Review of an antibody Fv against the ComEA family DNA-binding protein of Evtepia gabavorous

The difficulty of this site is its mixture. Acidic and basic side chains sit close together on short helices and loops, with small greasy patches between them. A binder has to place each charge beside its opposite, keep it away from its like, and still bury enough hydrophobic surface to hold on. The target is a ComEA family DNA-binding protein, and the binder is an antibody Fv with a heavy and a light chain. Every structure here is a computed model, and every effect on binding comes from a computed interface score, not an experiment. Residues are numbered sequentially along each chain.

Target sequence: MTKNPTAQTSQPVEEPEAPGMLEGEVLDLNTATLSDLMRLPGIGEKKGSAILAWRQEKGGFSAVEELLEVKGIGEATLERLRPYVTVGVPAVEKGGDHGTDSGG

Starting design, heavy then light chain: VH: EVQLEESGPELVKPGASVKISCKASGYTFTQYAINWLRQKPGQGLEWIGWVRTRYTRYNEKFKDKATLTADTSSSIVYMHLSSLTSDDNAVYFCTRINGRGQFDYWGEGTLLTVSS VL: DILMTQTPLSLPVSLGDQASISCRSSQSLQLTTGINLLEWYLQKPGQSPTLLIYKASELESGVPDRFSGSGSGTDFTLKISRVEAEDLGVYYCFQNIYNPPTFGAGTKLEVK

Backbone model:
């Protein structure tokens, strides 16, 4: 009966048109596949490919804001994506806290 | 000096559960996901899923078999396998995925034997 | 799931021979940017796999130049110009573009 955050446990999905993001799902930009990226709002095959290509060239994302360097992703798109993406431990205030990365 | 140290071999009975661990060192644990792969005897590699802090992704094939967790304070990833049968006999590898999506460091593998 | 079909499954060679291994994917692995995201891993006997080739043709650091990769879209080839004993083992192609990530069944390179 209750609305369940894992909808696939209680109801068969008869015809998923394009699987969107699951409730509470956050994609890691550095592990996401093209399939994952294409579930993000406003991200199709072209932008998803551009994200993967950028990741290959740069060796990964250090911050979500680096998505602005990807062709076809501007400020409006970045703001739509923020709830659904991460590069690791979420940044805290200034300096970006890397969690257990105390320097080296 | 990145190292992934898996727990030792497991011998268990059908129907039991097992928890395999992968201790990571030599890098910032929270920045990279740990993936688990299965290799049945004489067979190839299958991707099970990954975990990074509280974030996980599973191969749908394994979603009712495997549960991945991470303890950031100890830098250990765990894989819990439930309702074991002889179909689960395999070596299980943990491996780190880098920012380019490549498996760059691997554990030595954990042999799981489910015997009647 | 993306099927990765490797041929042959077993490749017996004499040391010094050229070896050629094929991988075919059920769906294109070429991004719209033109990059082919196909990787090759080698698992030597009793060891964990290691990365040899990425982006279909780029050698990982430390991999000898007797290895080469080629292909695009759905058809890829790994070649070894002169097989050495350290090259023996099982070669896997791998895609991580589509969920789930999938490996080929492997090609065992062994001395005949």

In the starting model, the heavy chain covers the target's acidic loop and helix start: heavy R52 pairs with target D28, and heavy R57 with target D36, though R57 also lies near target R39. Heavy R100 reaches target Q56 and G59. The light chain lays L31, T33, I35 and L37 along a helix containing target S49, L52, A53 and Q56, while light I97, Y98 and N99 meet target L34 and its neighbors. This design is the first parent sequence.

1. The first mutant carries one change, N to H at position 99 of the light chain. The asparagine, in CDR-L3, hydrogen-bonds to target T33 and D36, packs against T33 and S35, and bonds to S35 through its backbone. Under this change, affinity for the target is predicted to go down by a large margin, so the parent sequence stays. The model settles on no reliable pose, leaving no new contacts to read. Histidine's bulkier aromatic ring may not fit where asparagine did.

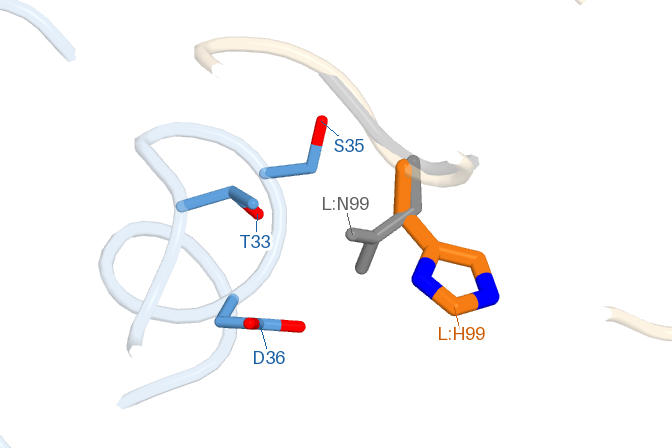
Light N99H laid onto the earlier pose, with the old side chain gray, the new one orange and target residues T33, S35 and D36 blue. Throughout, dashed lines are the polar contacts of just the one model drawn; the discussion ignores those that don't recur across predictions.

2. The next mutant has Y to R at position 55 of the heavy chain, in CDR-H2. The tyrosine only grazes target V26. Annotation for the binder: this change is predicted to make it bind the target better, and the mutant becomes the parent sequence. The arginine now packs against V26 and the pose shifts. One added contact is a thin explanation for the gain, so the cause stays open.

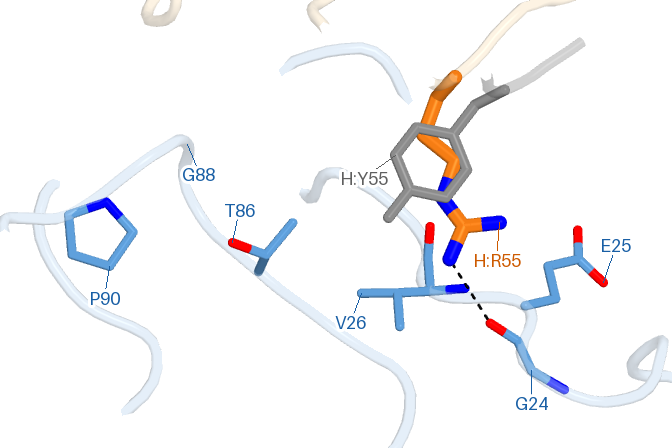
Heavy Y55R, with target residues G24, E25, V26, T86, G88 and P90.

3. This mutant pairs R to T at heavy position 100 with T to E at light position 32. The arginine, in CDR-H3, packs on target Q56 and G59, and its side chain bonds to the backbone of Q56. The light threonine, in CDR-L1, touches target E45 and S49 and hydrogen-bonds to S49. Here's my read on the pair: probably a large loss in predicted affinity, and the parent sequence stays. No dependable pose emerges. Glutamate would bring a negative charge near target E45, a plausible source of repulsion, but the two changes can't be separated.

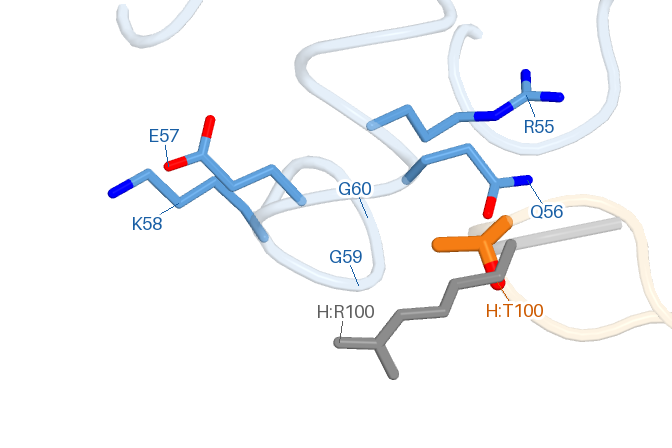
Heavy R100T laid onto the earlier pose, with target residues R55, Q56, E57, K58, G59 and G60.

4. Two heavy-chain changes come together here: T to R at position 30 and R to L at position 57. The threonine, in CDR-H1, packs on target V89; the arginine, in CDR-H2, forms the salt bridge with target D36. Judged against the parent sequence, this mutant's hold on the target is predicted to be far looser, and it is not carried forward. Neither new residue keeps a steady contact, and heavy R52 and R55 lose contacts with D28, V87 and V26. Leucine has no charge to offer D36, which probably contributes, though T30R may share the blame.

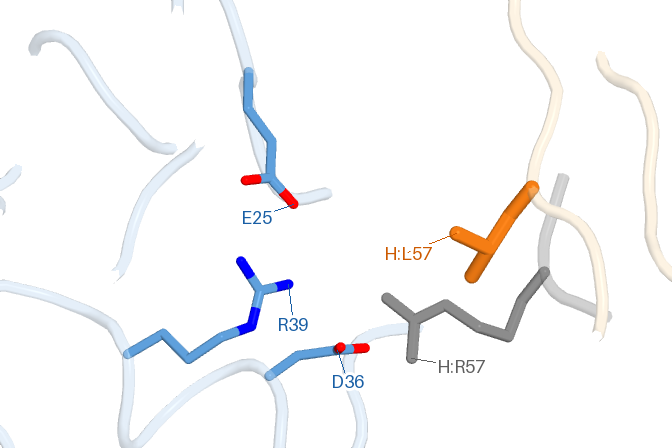
Heavy R57L, with target residues E25, D36 and R39.

5. The changes are R to N at heavy position 55 and N to S at light position 99. The arginine packs on target V26; the light asparagine hydrogen-bonds to T33 and D36 and packs on T33. Under these changes, affinity for the target is predicted to go down, and the parent sequence stays. Heavy N55 merely brushes V26, while light S99 keeps only a backbone bond to S35. Heavy R52 also drops its bond to the backbone of V87. The shorter serine probably costs the side-chain bonds, but the loss belongs to the pair.

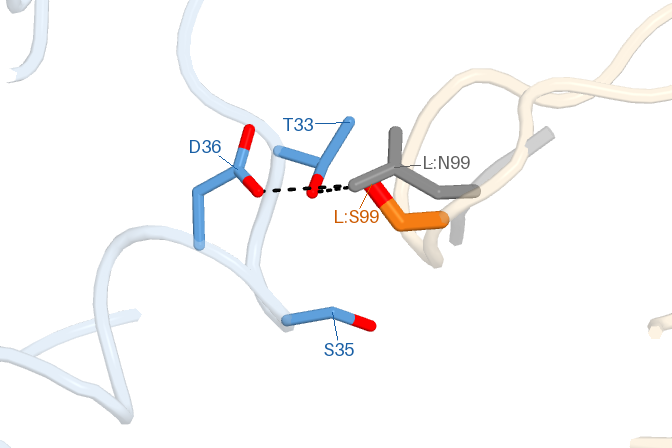
Light N99S, with target residues T33, S35 and D36.

6. This mutant has Q to I at heavy position 31 and I to F at light position 97. The glutamine, in CDR-H1, has no steady contact. The light isoleucine, in CDR-L3, packs on target L34 and pairs with it backbone to backbone. Annotation for the binder: the pair is predicted to make it bind the target much worse, so the parent sequence stays. The modelled pose can't be trusted, so the contacts explain nothing directly. Phenylalanine may be too bulky beside L34, but Q31I is not ruled out.

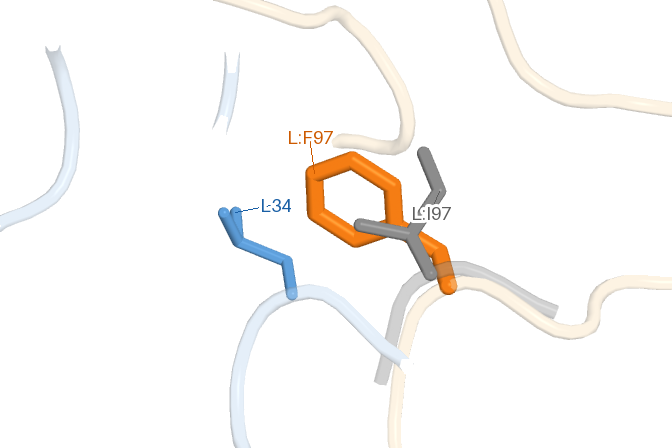
Light I97F, with target residue L34.

7. A single change, L to V at light position 31, falls in CDR-L1, where the leucine packs on target S49, L52 and A53. Here's my read on it: probably a loss in affinity, and a large one by prediction. The parent sequence stays. The valine still meets S49 but no longer L52 or A53, and neighboring light T32 loses its packing on S49 as the pose shifts. Valine's shorter side chain likely leaves hydrophobic surface uncovered.

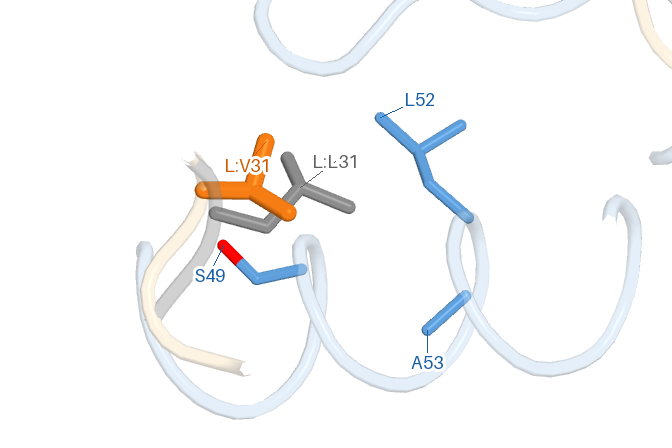
Light L31V, with target residues S49, L52 and A53.

8. Here R to E at heavy position 55 joins I to A at light position 97. The arginine packs on target V26; the isoleucine packs on L34 and pairs with its backbone. Judged against the parent sequence, the mutant's hold on the target is predicted to be neither firmer nor looser, and the parent stays. Heavy E55 sits near D28, a like charge, while light A97 keeps the backbone pairing without the packing. Light L37 also loses its contact with L52. The surviving backbone pairing may soften the cost, but the contacts alone don't account for so even a result.

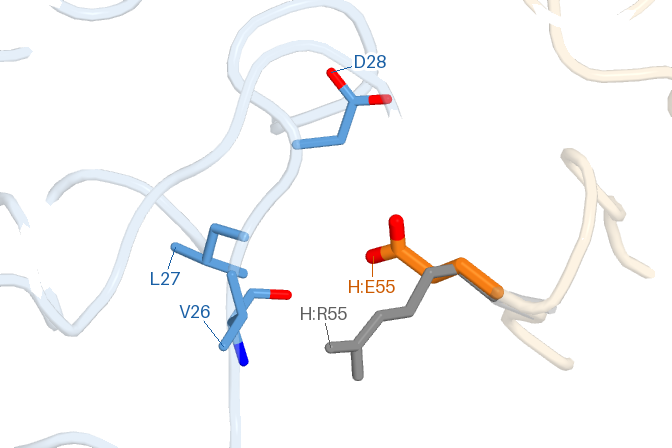
Heavy R55E with the old binder laid onto the new pose, and target residues V26, L27 and D28.

9. The lone change is N to E at light position 96, in CDR-L3, where the asparagine hardly meets target T33. Under this change, affinity for the target is predicted to go down, and the parent sequence stays. Yet the glutamate forms a salt bridge with target R55, as opposite charges should. The pose shifts too, and nothing in the contacts explains why the new bridge fails to pay.

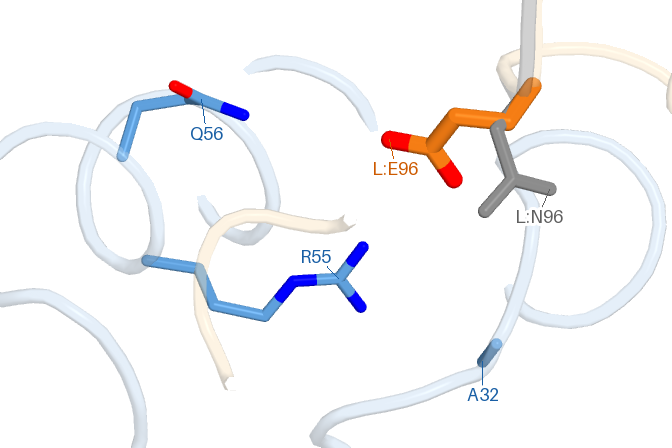
Light N96E with the old binder laid onto the new pose, and target residues A32, R55 and Q56.

10. This mutant combines R to K at heavy position 57 with N to R at heavy position 98. The first residue holds the salt bridge with target D36; the second, in CDR-H3, just touches N30. Annotation for the binder: the pair is predicted to make it bind the target much worse, so the parent sequence stays. No convincing pose comes back. Lysine keeps the positive charge, so a lost charge at 57 cannot be the reason, and the contacts don't show which change matters.

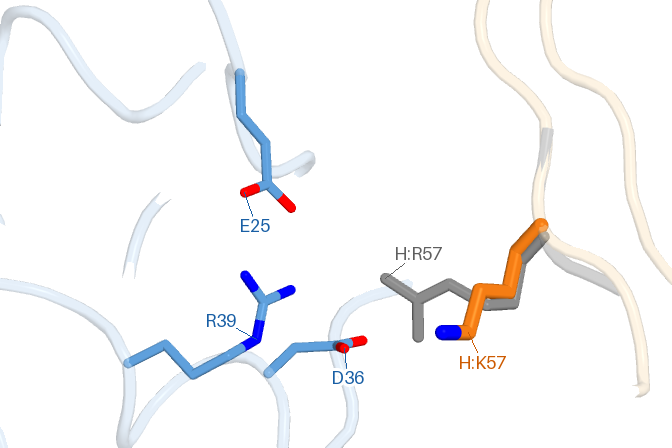
Heavy R57K laid onto the earlier pose, with target residues E25, D36 and R39.

11. The changes are A to V at heavy position 33 and R to K at heavy position 52. The alanine, in CDR-H1, lightly touches target T31. The arginine, in CDR-H2, packs on D28 and G88, bridges to D28 and bonds to the backbone of V87. Here's my read on the pair: probably a gain in affinity, by prediction, and this mutant becomes the parent sequence. Surprisingly, K52 only skims D28, G88 and V89, and the salt bridge is gone. Heavy Q31 and Y32 now pack on P90, and Y32 on V89. That added packing may compensate, but the pose has moved and the credit stays shared.

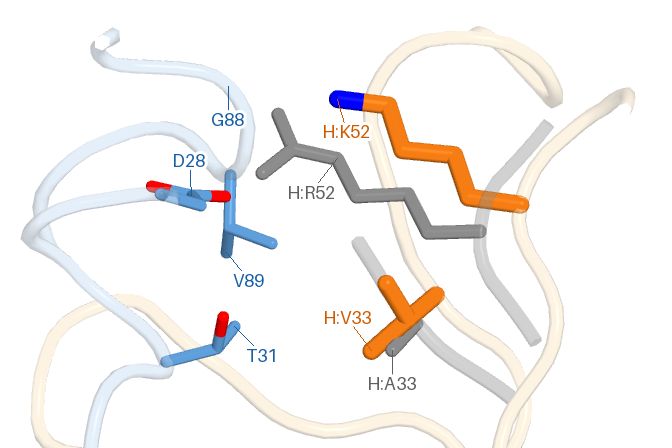
Heavy R52K and A33V with the old binder laid onto the new pose, and target residues D28, T31, G88 and V89.

12. Two heavy-chain changes follow: V to A at position 33 and I to M at position 97. The valine lightly touches target T31 and V89, as does the isoleucine in CDR-H3. Judged against the parent sequence, the mutant's hold on the target is predicted to be firmer, and it becomes the new parent. M97 packs on T31, as does heavy W50, and K52 regains its packing and salt bridge with D28. The contacts of Q31 and Y32 with V89 and P90 disappear. The restored charge pair probably helps, though neither change can claim it alone.

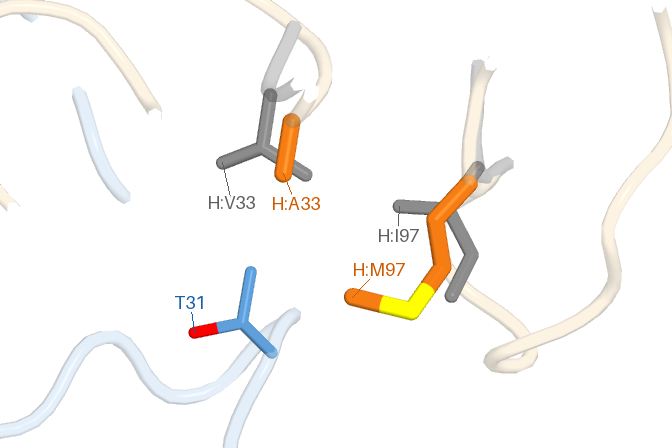
Heavy I97M and V33A with the old binder laid onto the new pose, and target residue T31.

13. This mutant has G to T at heavy position 99 and N to T at light position 99. The glycine bonds to target R55 through its backbone; the asparagine bonds to T33 and D36. Under these changes, affinity for the target is predicted to hold steady, and the parent sequence stays. Heavy T99 keeps the backbone bond, packs on N30 and G60, and bonds to the backbone of G59. Light T99 keeps T33 and gains a backbone bond to S35, but loses D36. Heavy R100 no longer packs on G59. Gains and losses probably offset.

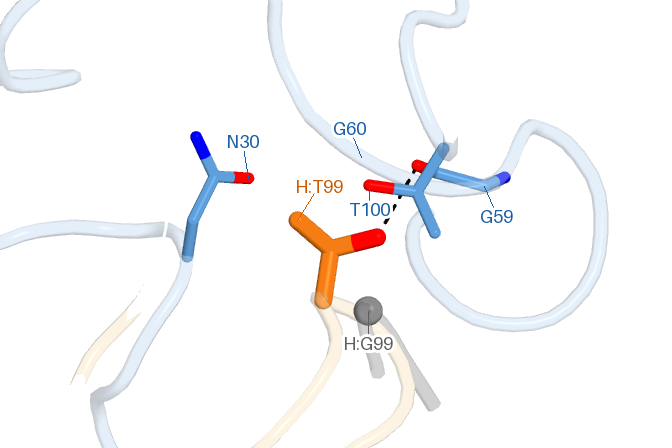
Heavy G99T, with target residues N30, G59, G60 and T100.

14. Here Q to N at heavy position 31 accompanies R to Y at heavy position 100. The glutamine has no steady contact; the arginine packs on target Q56 and G59 and bonds to Q56 through both backbone and side chain. Annotation for the binder: the pair is predicted to make it bind the target no differently, and the parent sequence stays. N31 remains idle. Y100 keeps the packing and the backbone bond but not the side-chain bond. Tyrosine's broad aromatic surface probably makes up for it.

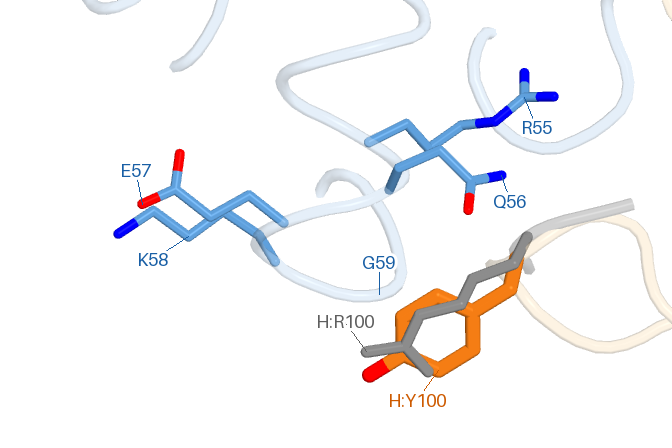
Heavy R100Y, with target residues R55, Q56, E57, K58 and G59.

15. The changes are T to S at light position 32 and I to L at light position 97. The threonine packs on target E45, K46 and S49 and hydrogen-bonds to S49; the isoleucine packs on L34 and pairs with its backbone. Here's my read on the pair: probably no real difference in predicted affinity, so the parent sequence stays. S32 keeps its bonds to S49 without the packing, L97 keeps both of its contacts, and heavy R55 packs on V26. Both replacements preserve the character of the originals, which probably explains the tie.

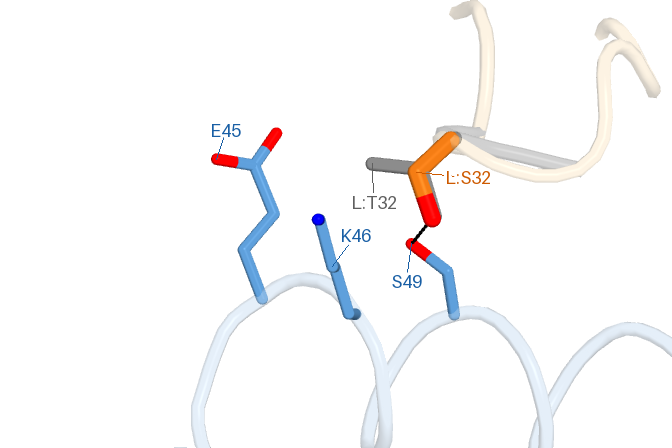
Light T32S, with target residues E45, K46 and S49.

The best design overall is the mutant from paragraph 12. It differs from the starting design by R52K, Y55R and I97M, all in the heavy chain, with position 33 back to alanine. It is predicted to bind far better than the start.

Final design, heavy then light chain: VH: EVQLEESGPELVKPGASVKISCKASGYTFTQYAINWLRQKPGQGLEWIGWVKTRRTRYNEKFKDKATLTADTSSSIVYMHLSSLTSDDNAVYFCTRMNGRGQFDYWGEGTLLTVSS VL: DILMTQTPLSLPVSLGDQASISCRSSQSLQLTTGINLLEWYLQKPGQSPTLLIYKASELESGVPDRFSGSGSGTDFTLKISRVEAEDLGVYYCFQNIYNPPTFGAGTKLEVK

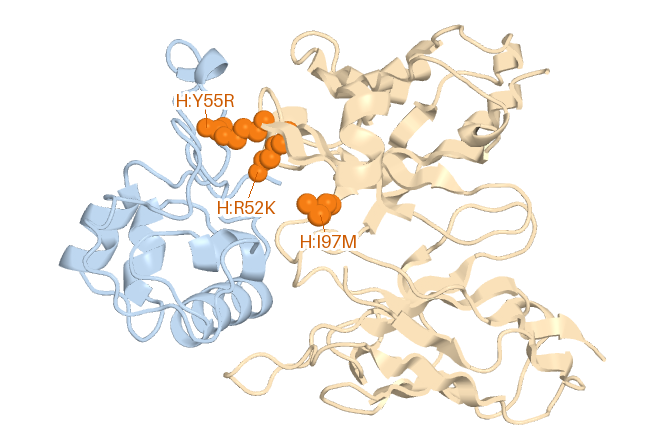
The whole final complex, with the target pale blue, the binder pale orange and the side chains that differ from the start shown as orange spheres.

What this target seems to want, as far as the predictions go, is matched charge on the heavy side and well-fitted small or greasy contacts on the light side. Heavy position 57 favors arginine facing D36; leucine and lysine both accompany large predicted losses, each alongside another change. Heavy 52 favors a basic residue near D28, with lysine in the best design. Heavy 97 favors methionine against T31, though it arrived with V33A. Heavy 100 accepts arginine or tyrosine over Q56 and G59, while threonine appears only in a poor pair. Heavy 55 is less clear: arginine helps on its own, yet glutamate ties in company.

On the light chain, position 31 needs leucine's full reach over S49, L52 and A53. Position 32 suits a small hydroxyl residue at S49, and glutamate near E45 looks risky. Position 97 tolerates aliphatic side chains of several sizes beside L34, while phenylalanine is suspect. Position 99 favors a compact polar residue that can bond to T33, and histidine is best avoided. Glutamate at 96 is also disfavored, a reminder that a new salt bridge does not guarantee a better predicted binder.